# Design review: a minibinder against a Flavobacteriaceae DUF3168 domain-containing protein

Target sequence: MSVRKKIHDPIAAQLTSMETFTMVDMWKAQLTPSKNSFKAGFPAAFISIGNIAWEDGINNAKEGSVTVNVYLFFDKYGDTFETAVDKEESFSIMETMEAASEKIHWLEDEVFSEITQTAEVDLTERYGRPAYMLSFSTLVYKQIKPTVHVY

Starting binder, 93 residues: SLDQVADYMTEVTDLIDKEEDPKRVEALIKAILDILNAYGSPSVNLTISYVEKANAYFEAYLRTGDEDDLDEAQNYMINALEEVYLVIEALNN

The two are predicted to dock like this:
Amino acid sequence: MSVRKKIHDPIAAQLTSMETFTMVDMWKAQLTPSKNSFKAGFPAAFISIGNIAWEDGINNAKEGSVTVNVYLFFDKYGDTFETAVDKEESFSIMETMEAASEKIHWLEDEVFSEITQTAEVDLTERYGRPAYMLSFSTLVYKQIKPTVHVY
Amino acid sequence: SLDQVADYMTEVTDLIDKEEDPKRVEALIKAILDILNAYGSPSVNLTISYVEKANAYFEAYLRTGDEDDLDEAQNYMINALEEVYLVIEALNN
Repeated sequence: MSVRKKIHDPIAAQLTSMETFTMVDMWKAQLTPSKNSFKAGFPAAFISIGNIAWEDGINNAKEGSVTVNVYLFFDKYGDTFETAVDKEESFSIMETMEAASEKIHWLEDEVFSEITQTAEVDLTERYGRPAYMLSFSTLVYKQIKPTVHVY
Repeated sequence: SLDQVADYMTEVTDLIDKEEDPKRVEALIKAILDILNAYGSPSVNLTISYVEKANAYFEAYLRTGDEDDLDEAQNYMINALEEVYLVIEALNN
């Protein structure tokens, strides 16, 4: 199992345990500003594991720093002018974001250190629907596998 | 077209995720590069770079069986997909 899957799976399990999202999946650009229709349903969470900046460690080990971005998409319109309805839904969305952050913040295991939230970004203007990105950082660890005769 | 490139990239990421049909993955990557190279604009240079990195890691995976190489190939293909969508959006604006 790859290091990225070892990071992804515990985060996905935490988000799934909230029973809030109709979909929790790996981010594969399933939505873009120009293609934001979505059949699977909302709310949806997508986990992006960024490039890992690996450094050599001790005893055939590597340590890497990585950014994890969790995209949250909600089903309320390209039209944002219904302020009274949007206010109540905005509070529900904020509660969902806070709960997701609490499920992920300080999560750790043998492969990654305590995950720490670094940012919260409102992407609603970009996507034309309620959309948010929760950013986190962590350190990840990989043992250098035994030689596999590749010369 | 760039829309067809994005569809191919999506299929590549799905096939890699399922660990299925590596010959089709290789064929799709070749088709992606053929279309991007024929497009002939600097606007796709970064996209081409990401696809070439994805291909290099995918070929390494085929030789080594290292799942971290496969995952890097997928990550670079997702980066390429995001980049090509930015190019498409720029053309529509």

## The site

The binder meets the DUF3168 domain-containing protein mainly through its own helix 4. At one end of that helix, binder E67, D68, D71 and E72 face a basic patch formed by the target's N-terminal residues and K142. In the middle, binder N75 reaches target R4 and N51. Further along, binder I78, L81, E82, Y85 and E89 follow the target from W27 to K35, a stretch that is largely loop. From helix 1 and the loop after it, binder D14 and D17 form salt bridges with target K28, and E19 pairs with target K5.

All structures and outcomes described here are predicted by a model, and none has been measured in an experiment. Each design makes one change to the incumbent, the best binder up to that point.

## The edges of the interface

The first design makes the change E67->D near the beginning of helix 4, where the glutamate hydrogen-bonds to the backbone of target M1 and S2 and rests against S2. The change is predicted to be tolerated, with no gain, so the starting binder remains the incumbent. The aspartate keeps the bond to M1 and lies against both residues, while binder Y85 gains a hydrogen bond to target K35. A shorter acid apparently reaches the target's terminus well enough.

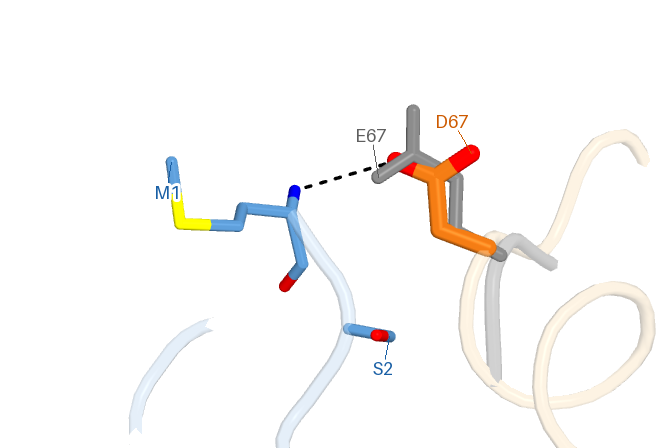
Binder E67->D beside target M1 and S2, with the old side chain in gray, the new one in orange and target residues in blue. Throughout, dashed lines are the polar contacts of just the one model drawn; a bond that most other predictions lack is treated as absent in the text.

In binder helix 1, D3->W puts a large aromatic ring in place of an aspartate that has no consistent contact with the target. Predicted binding is essentially unchanged, and the change is not kept. The tryptophan only grazes target S34, and binder E67 loses its bond to the backbone of target S2. The position probably lies too far out for the ring to bury useful surface.

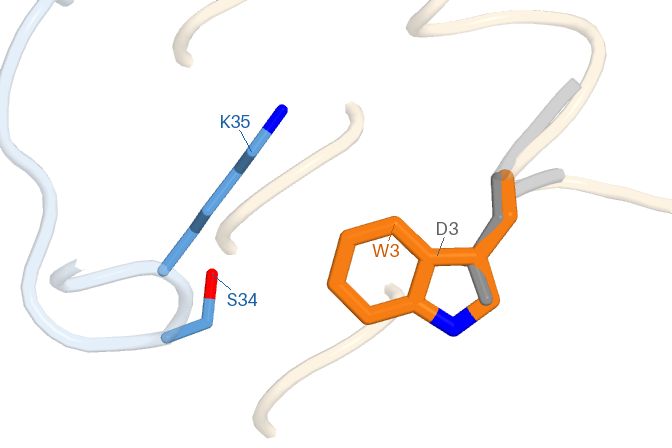
Binder D3->W, shown with target S34 and K35.

## Helix 4 against K28, K142 and N51

Binder I78 sits against target K28, and I78->F exchanges its branched aliphatic side chain for a flat ring. This design scores below the incumbent and is set aside. The phenylalanine still touches K28, and binder Y85 gains contact with target S34, but the salt bridge from binder D14 to K28 disappears, as do the contacts of binder E67 with target S2. The bulkier ring may displace the lysine or shift how the helix sits.

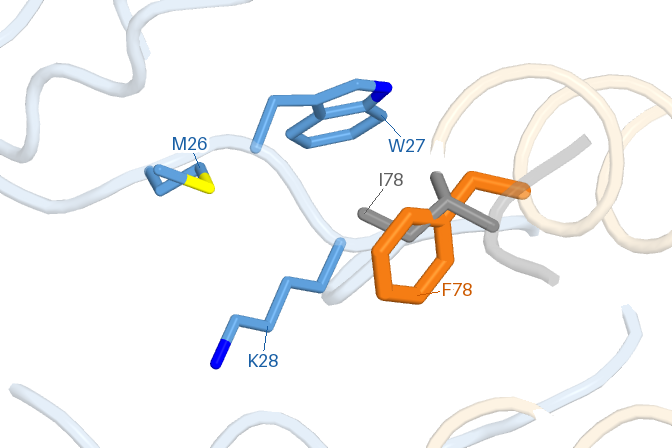
Binder I78->F next to target M26, W27 and K28.

D68->M replaces an aspartate that nestles against target S2, V3 and K142, hydrogen-bonds to the V3 backbone and forms a salt bridge with K142. The change is predicted to be severely damaging, and the aspartate stays. The model cannot place this binder on the target with confidence, so there are no new contacts to interpret. Methionine has no charge and is a poor hydrogen-bond acceptor, which suggests that the lost polar interactions help anchor this end of the helix.

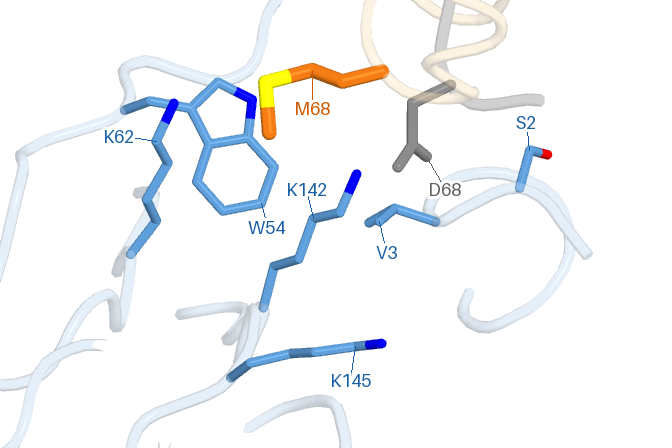
Binder D68->M, with target residues including S2, V3 and K142.

Binder N79 only brushes target N51, a loop residue, and N79->Q lengthens the side chain by one carbon while retaining the amide. The design is predicted to bind more tightly and becomes the incumbent. The glutamine hydrogen-bonds to N51, probably because the extra length brings its amide within range. Binder E67 again loses its contacts with target S2, so these appear dispensable.

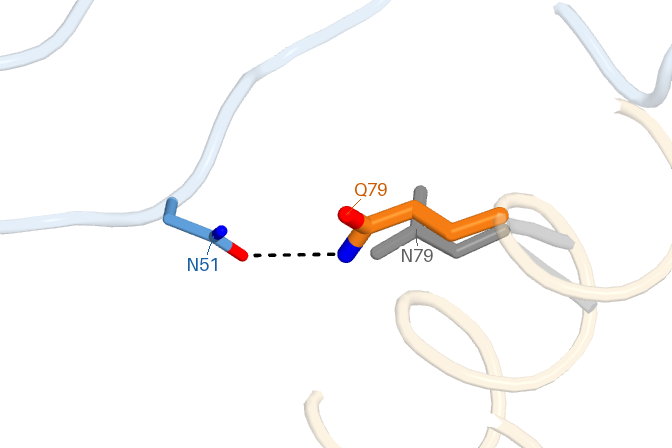
Binder N79->Q facing target N51.

## The two ends of helix 4

E67->D returns on the incumbent carrying Q79, in which the glutamate hydrogen-bonds only to the backbone of target M1. The design scores about level with the incumbent and is not adopted. The aspartate preserves that bond and adds contact with target S2. In both backgrounds, the length of this acid seems to matter little.

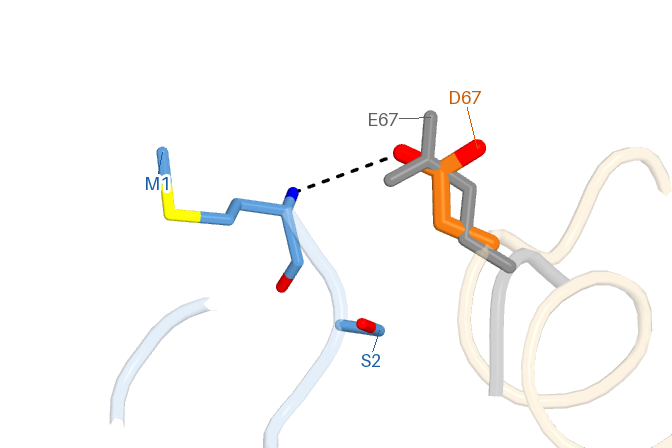
Binder E67->D in the Q79 background, with target M1 and S2.

Toward the other end of the helix, L86->V shortens a leucine that makes glancing contact with target R126. By the model, this design is about as likely to bind as the incumbent, which stands. The valine has no lasting contact with the target, while binder E89 gains hydrogen bonds to target T32 and S34. The leucine's contact is probably worth little, and the added bonds may simply replace bonds to water.

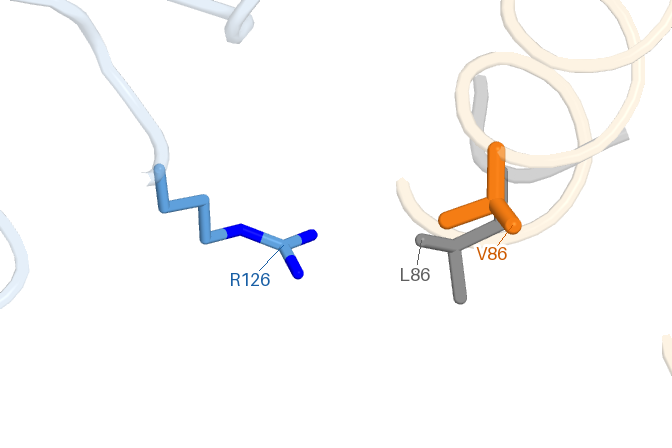
Binder L86->V near target R126.

E67->L removes the charge at position 67, along with the group that hydrogen-bonds to the backbone of target M1. The change is predicted to be neutral and is not carried forward. The leucine lies against target M1 and S2. Elsewhere, binder D71 and E72 gain hydrogen bonds to target S2 and N51 respectively, and binder E89 settles against target S34. Since glutamate, aspartate and leucine fare alike, the interface does not seem to depend on an acid here.

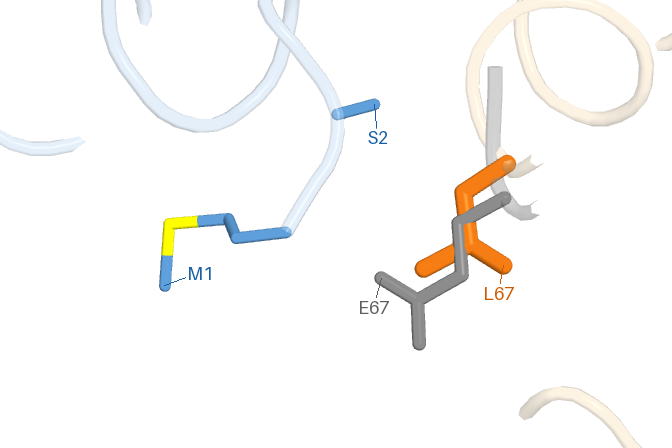
Binder E67->L alongside target M1 and S2.

## Helix 3 and the middle of helix 4

K53->Q removes a positive charge from binder helix 3, at a position with no persistent target contact. Predicted binding is stronger, and Q53 joins Q79 in the incumbent. The glutamine does not engage the target either. Binder D71 gains a hydrogen bond to target S2 but loses its salt bridge with target R4, and binder E67 loses its bond to target M1. These contacts do not explain the gain. Less positive charge might suit a site rich in lysine and arginine, but that is conjecture.

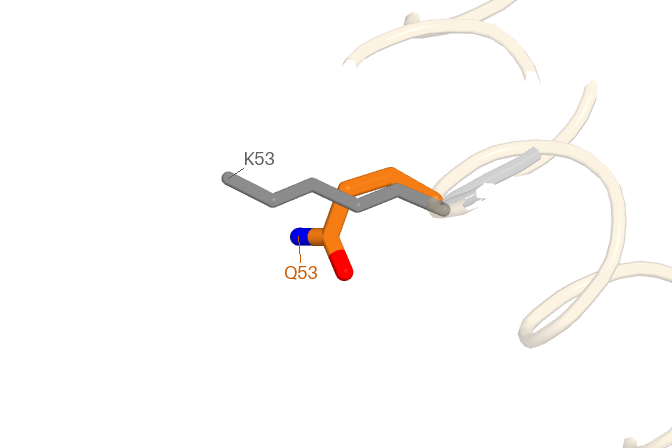
Binder K53->Q, with no target residue near enough to be shown.

Binder N75 leans on target R4 and hydrogen-bonds to target N51, and N75->H replaces its amide with an imidazole ring. The change is predicted to be advantageous, so the incumbent now carries Q53, H75 and Q79. The histidine hydrogen-bonds to target R4, N51 and the backbone of I49, and fits against R4 and G50. A ring that can both donate and accept hydrogen bonds plausibly suits this polar spot while filling more of it. Binder Q79 loses its bond to N51, leaving it unclear whether that glutamine still contributes.

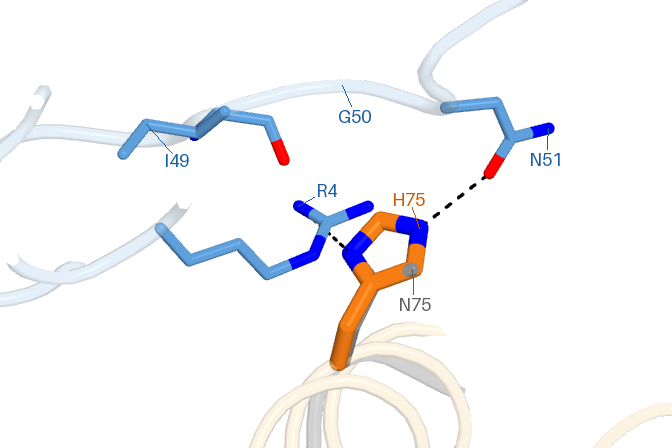
Binder N75->H among target R4, I49, G50 and N51.

## The contacts at K142 and K28

D68->F puts an aromatic ring where the incumbent's aspartate touches target S2, bonds to the V3 backbone and pairs with K142. By the model, the design is far less likely to bind, and it is dropped. The phenylalanine merely skims target W54 and K142 and reproduces none of the polar interactions. As with methionine, a larger hydrophobic side chain seems unable to stand in for a compact carboxylate.

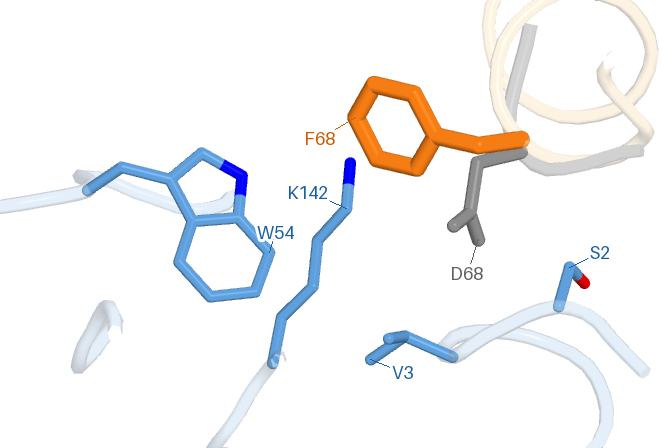
Binder D68->F with target S2, V3, W54 and K142.

I78->W introduces an indole in place of the isoleucine resting on target K28. The design is predicted to bind much more weakly, and the incumbent is retained. The tryptophan contacts target M26 as well as K28, binder D66 gains a salt bridge with target K142, and binder Y76 meets target N51. However, the salt bridges from binder D17 to target K28 and from binder E19 to target K5 are lost, as is the contact of binder D71 with target R4. Together with the phenylalanine result, this suggests that bulk at position 78 unsettles the surrounding interface, and that the larger ring costs more.

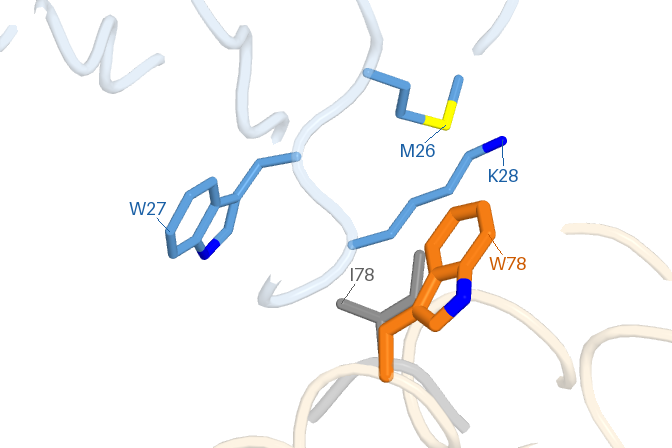
Binder I78->W beside target M26, W27 and K28.

## The rim near R126 and M26

L86->Q places a polar amide at the position where leucine lightly touches target R126. Predicted binding is about the same, so the leucine stays. The glutamine makes similarly faint contact, and binder E89 loses a salt bridge that it forms with R126 in the incumbent. That pairing apparently adds little.

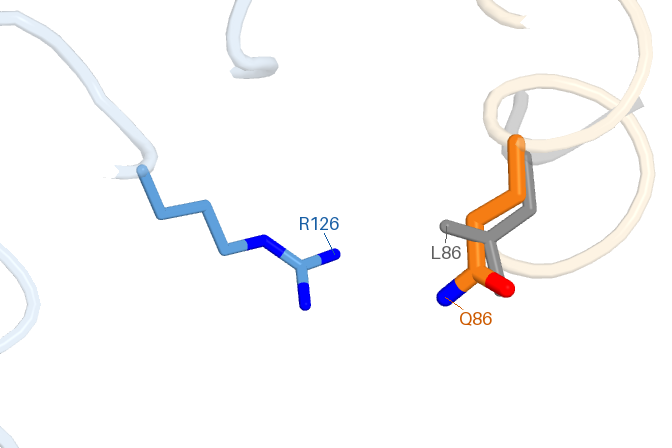
Binder L86->Q, shown with target R126.

L86->I keeps the size and hydrophobicity of the same leucine at the fringe of target R126, but moves the branch closer to the backbone. This change is predicted to be tolerated without benefit and is not kept. The isoleucine has no stable target contact, and binder E89 trades its salt bridge with R126 for a hydrogen bond to target S34. The similar results for valine, glutamine and isoleucine suggest that position 86 is peripheral.

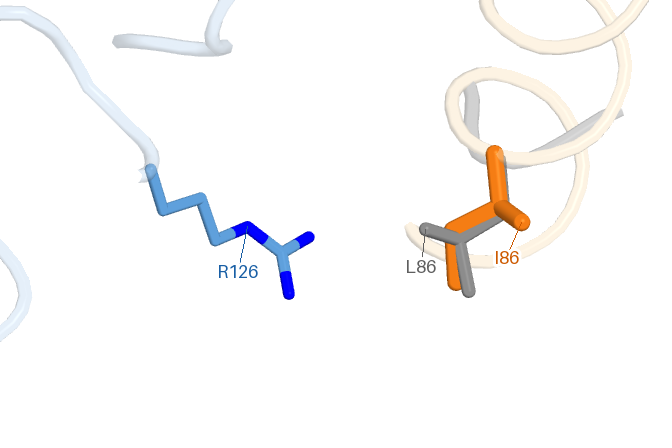
Binder L86->I in the vicinity of target R126.

Q74->V substitutes a small hydrophobic residue for a helix 4 glutamine that grazes target M26 and K28. The design scores alongside the incumbent and does not replace it. The valine retains only slight contact with M26. Binder T13 comes to rest on target K28 and binder E67 regains its bond to the target M1 backbone, while binder E19 loses its salt bridge with target K5. These shifts may offset one another, or each may be minor.

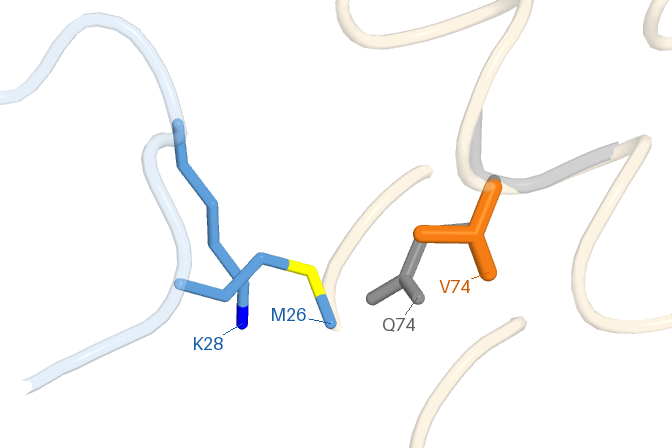
Binder Q74->V near target M26 and K28.

## The whole interface

The best design combines K53->Q, N75->H and N79->Q. It scores far above the starting binder, and its interface is predicted with confidence.

Final binder: SLDQVADYMTEVTDLIDKEEDPKRVEALIKAILDILNAYGSPSVNLTISYVEQANAYFEAYLRTGDEDDLDEAQHYMIQALEEVYLVIEALNN

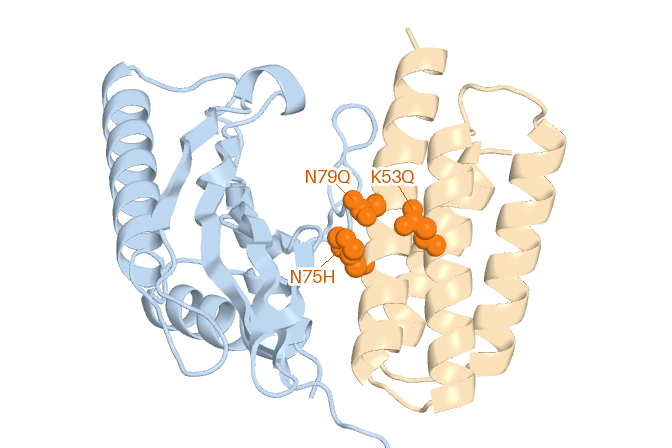
The whole final complex, with the target in pale blue, the binder in pale orange and the side chains that differ from the start as orange spheres.

The predictions favor a helix that presents acids to the target's basic N-terminal patch. The clearest preference is for aspartate at binder position 68, where it engages the target V3 backbone and K142. Binder D71 and E19 pair with target K5, E72 with R4, and D17 with K28, although these positions are not varied. The same caveat covers binder L81 and Y85 against target A29, E82 bonded to target W27, and E89 beside target P33 and S34.

In the middle of the helix, the model prefers histidine at binder position 75, linking target R4 to the I49 to N51 segment. It also favors glutamine at 79, at least before H75 is present, and glutamine over lysine at 53, for reasons the contacts leave open. Binder positions 3, 67, 74 and 86 accept the substitutions tried but gain nothing from them. The changes to avoid, by these predictions, are hydrophobic replacements for D68 and aromatic rings at position 78, where the smaller isoleucine is favored against target K28.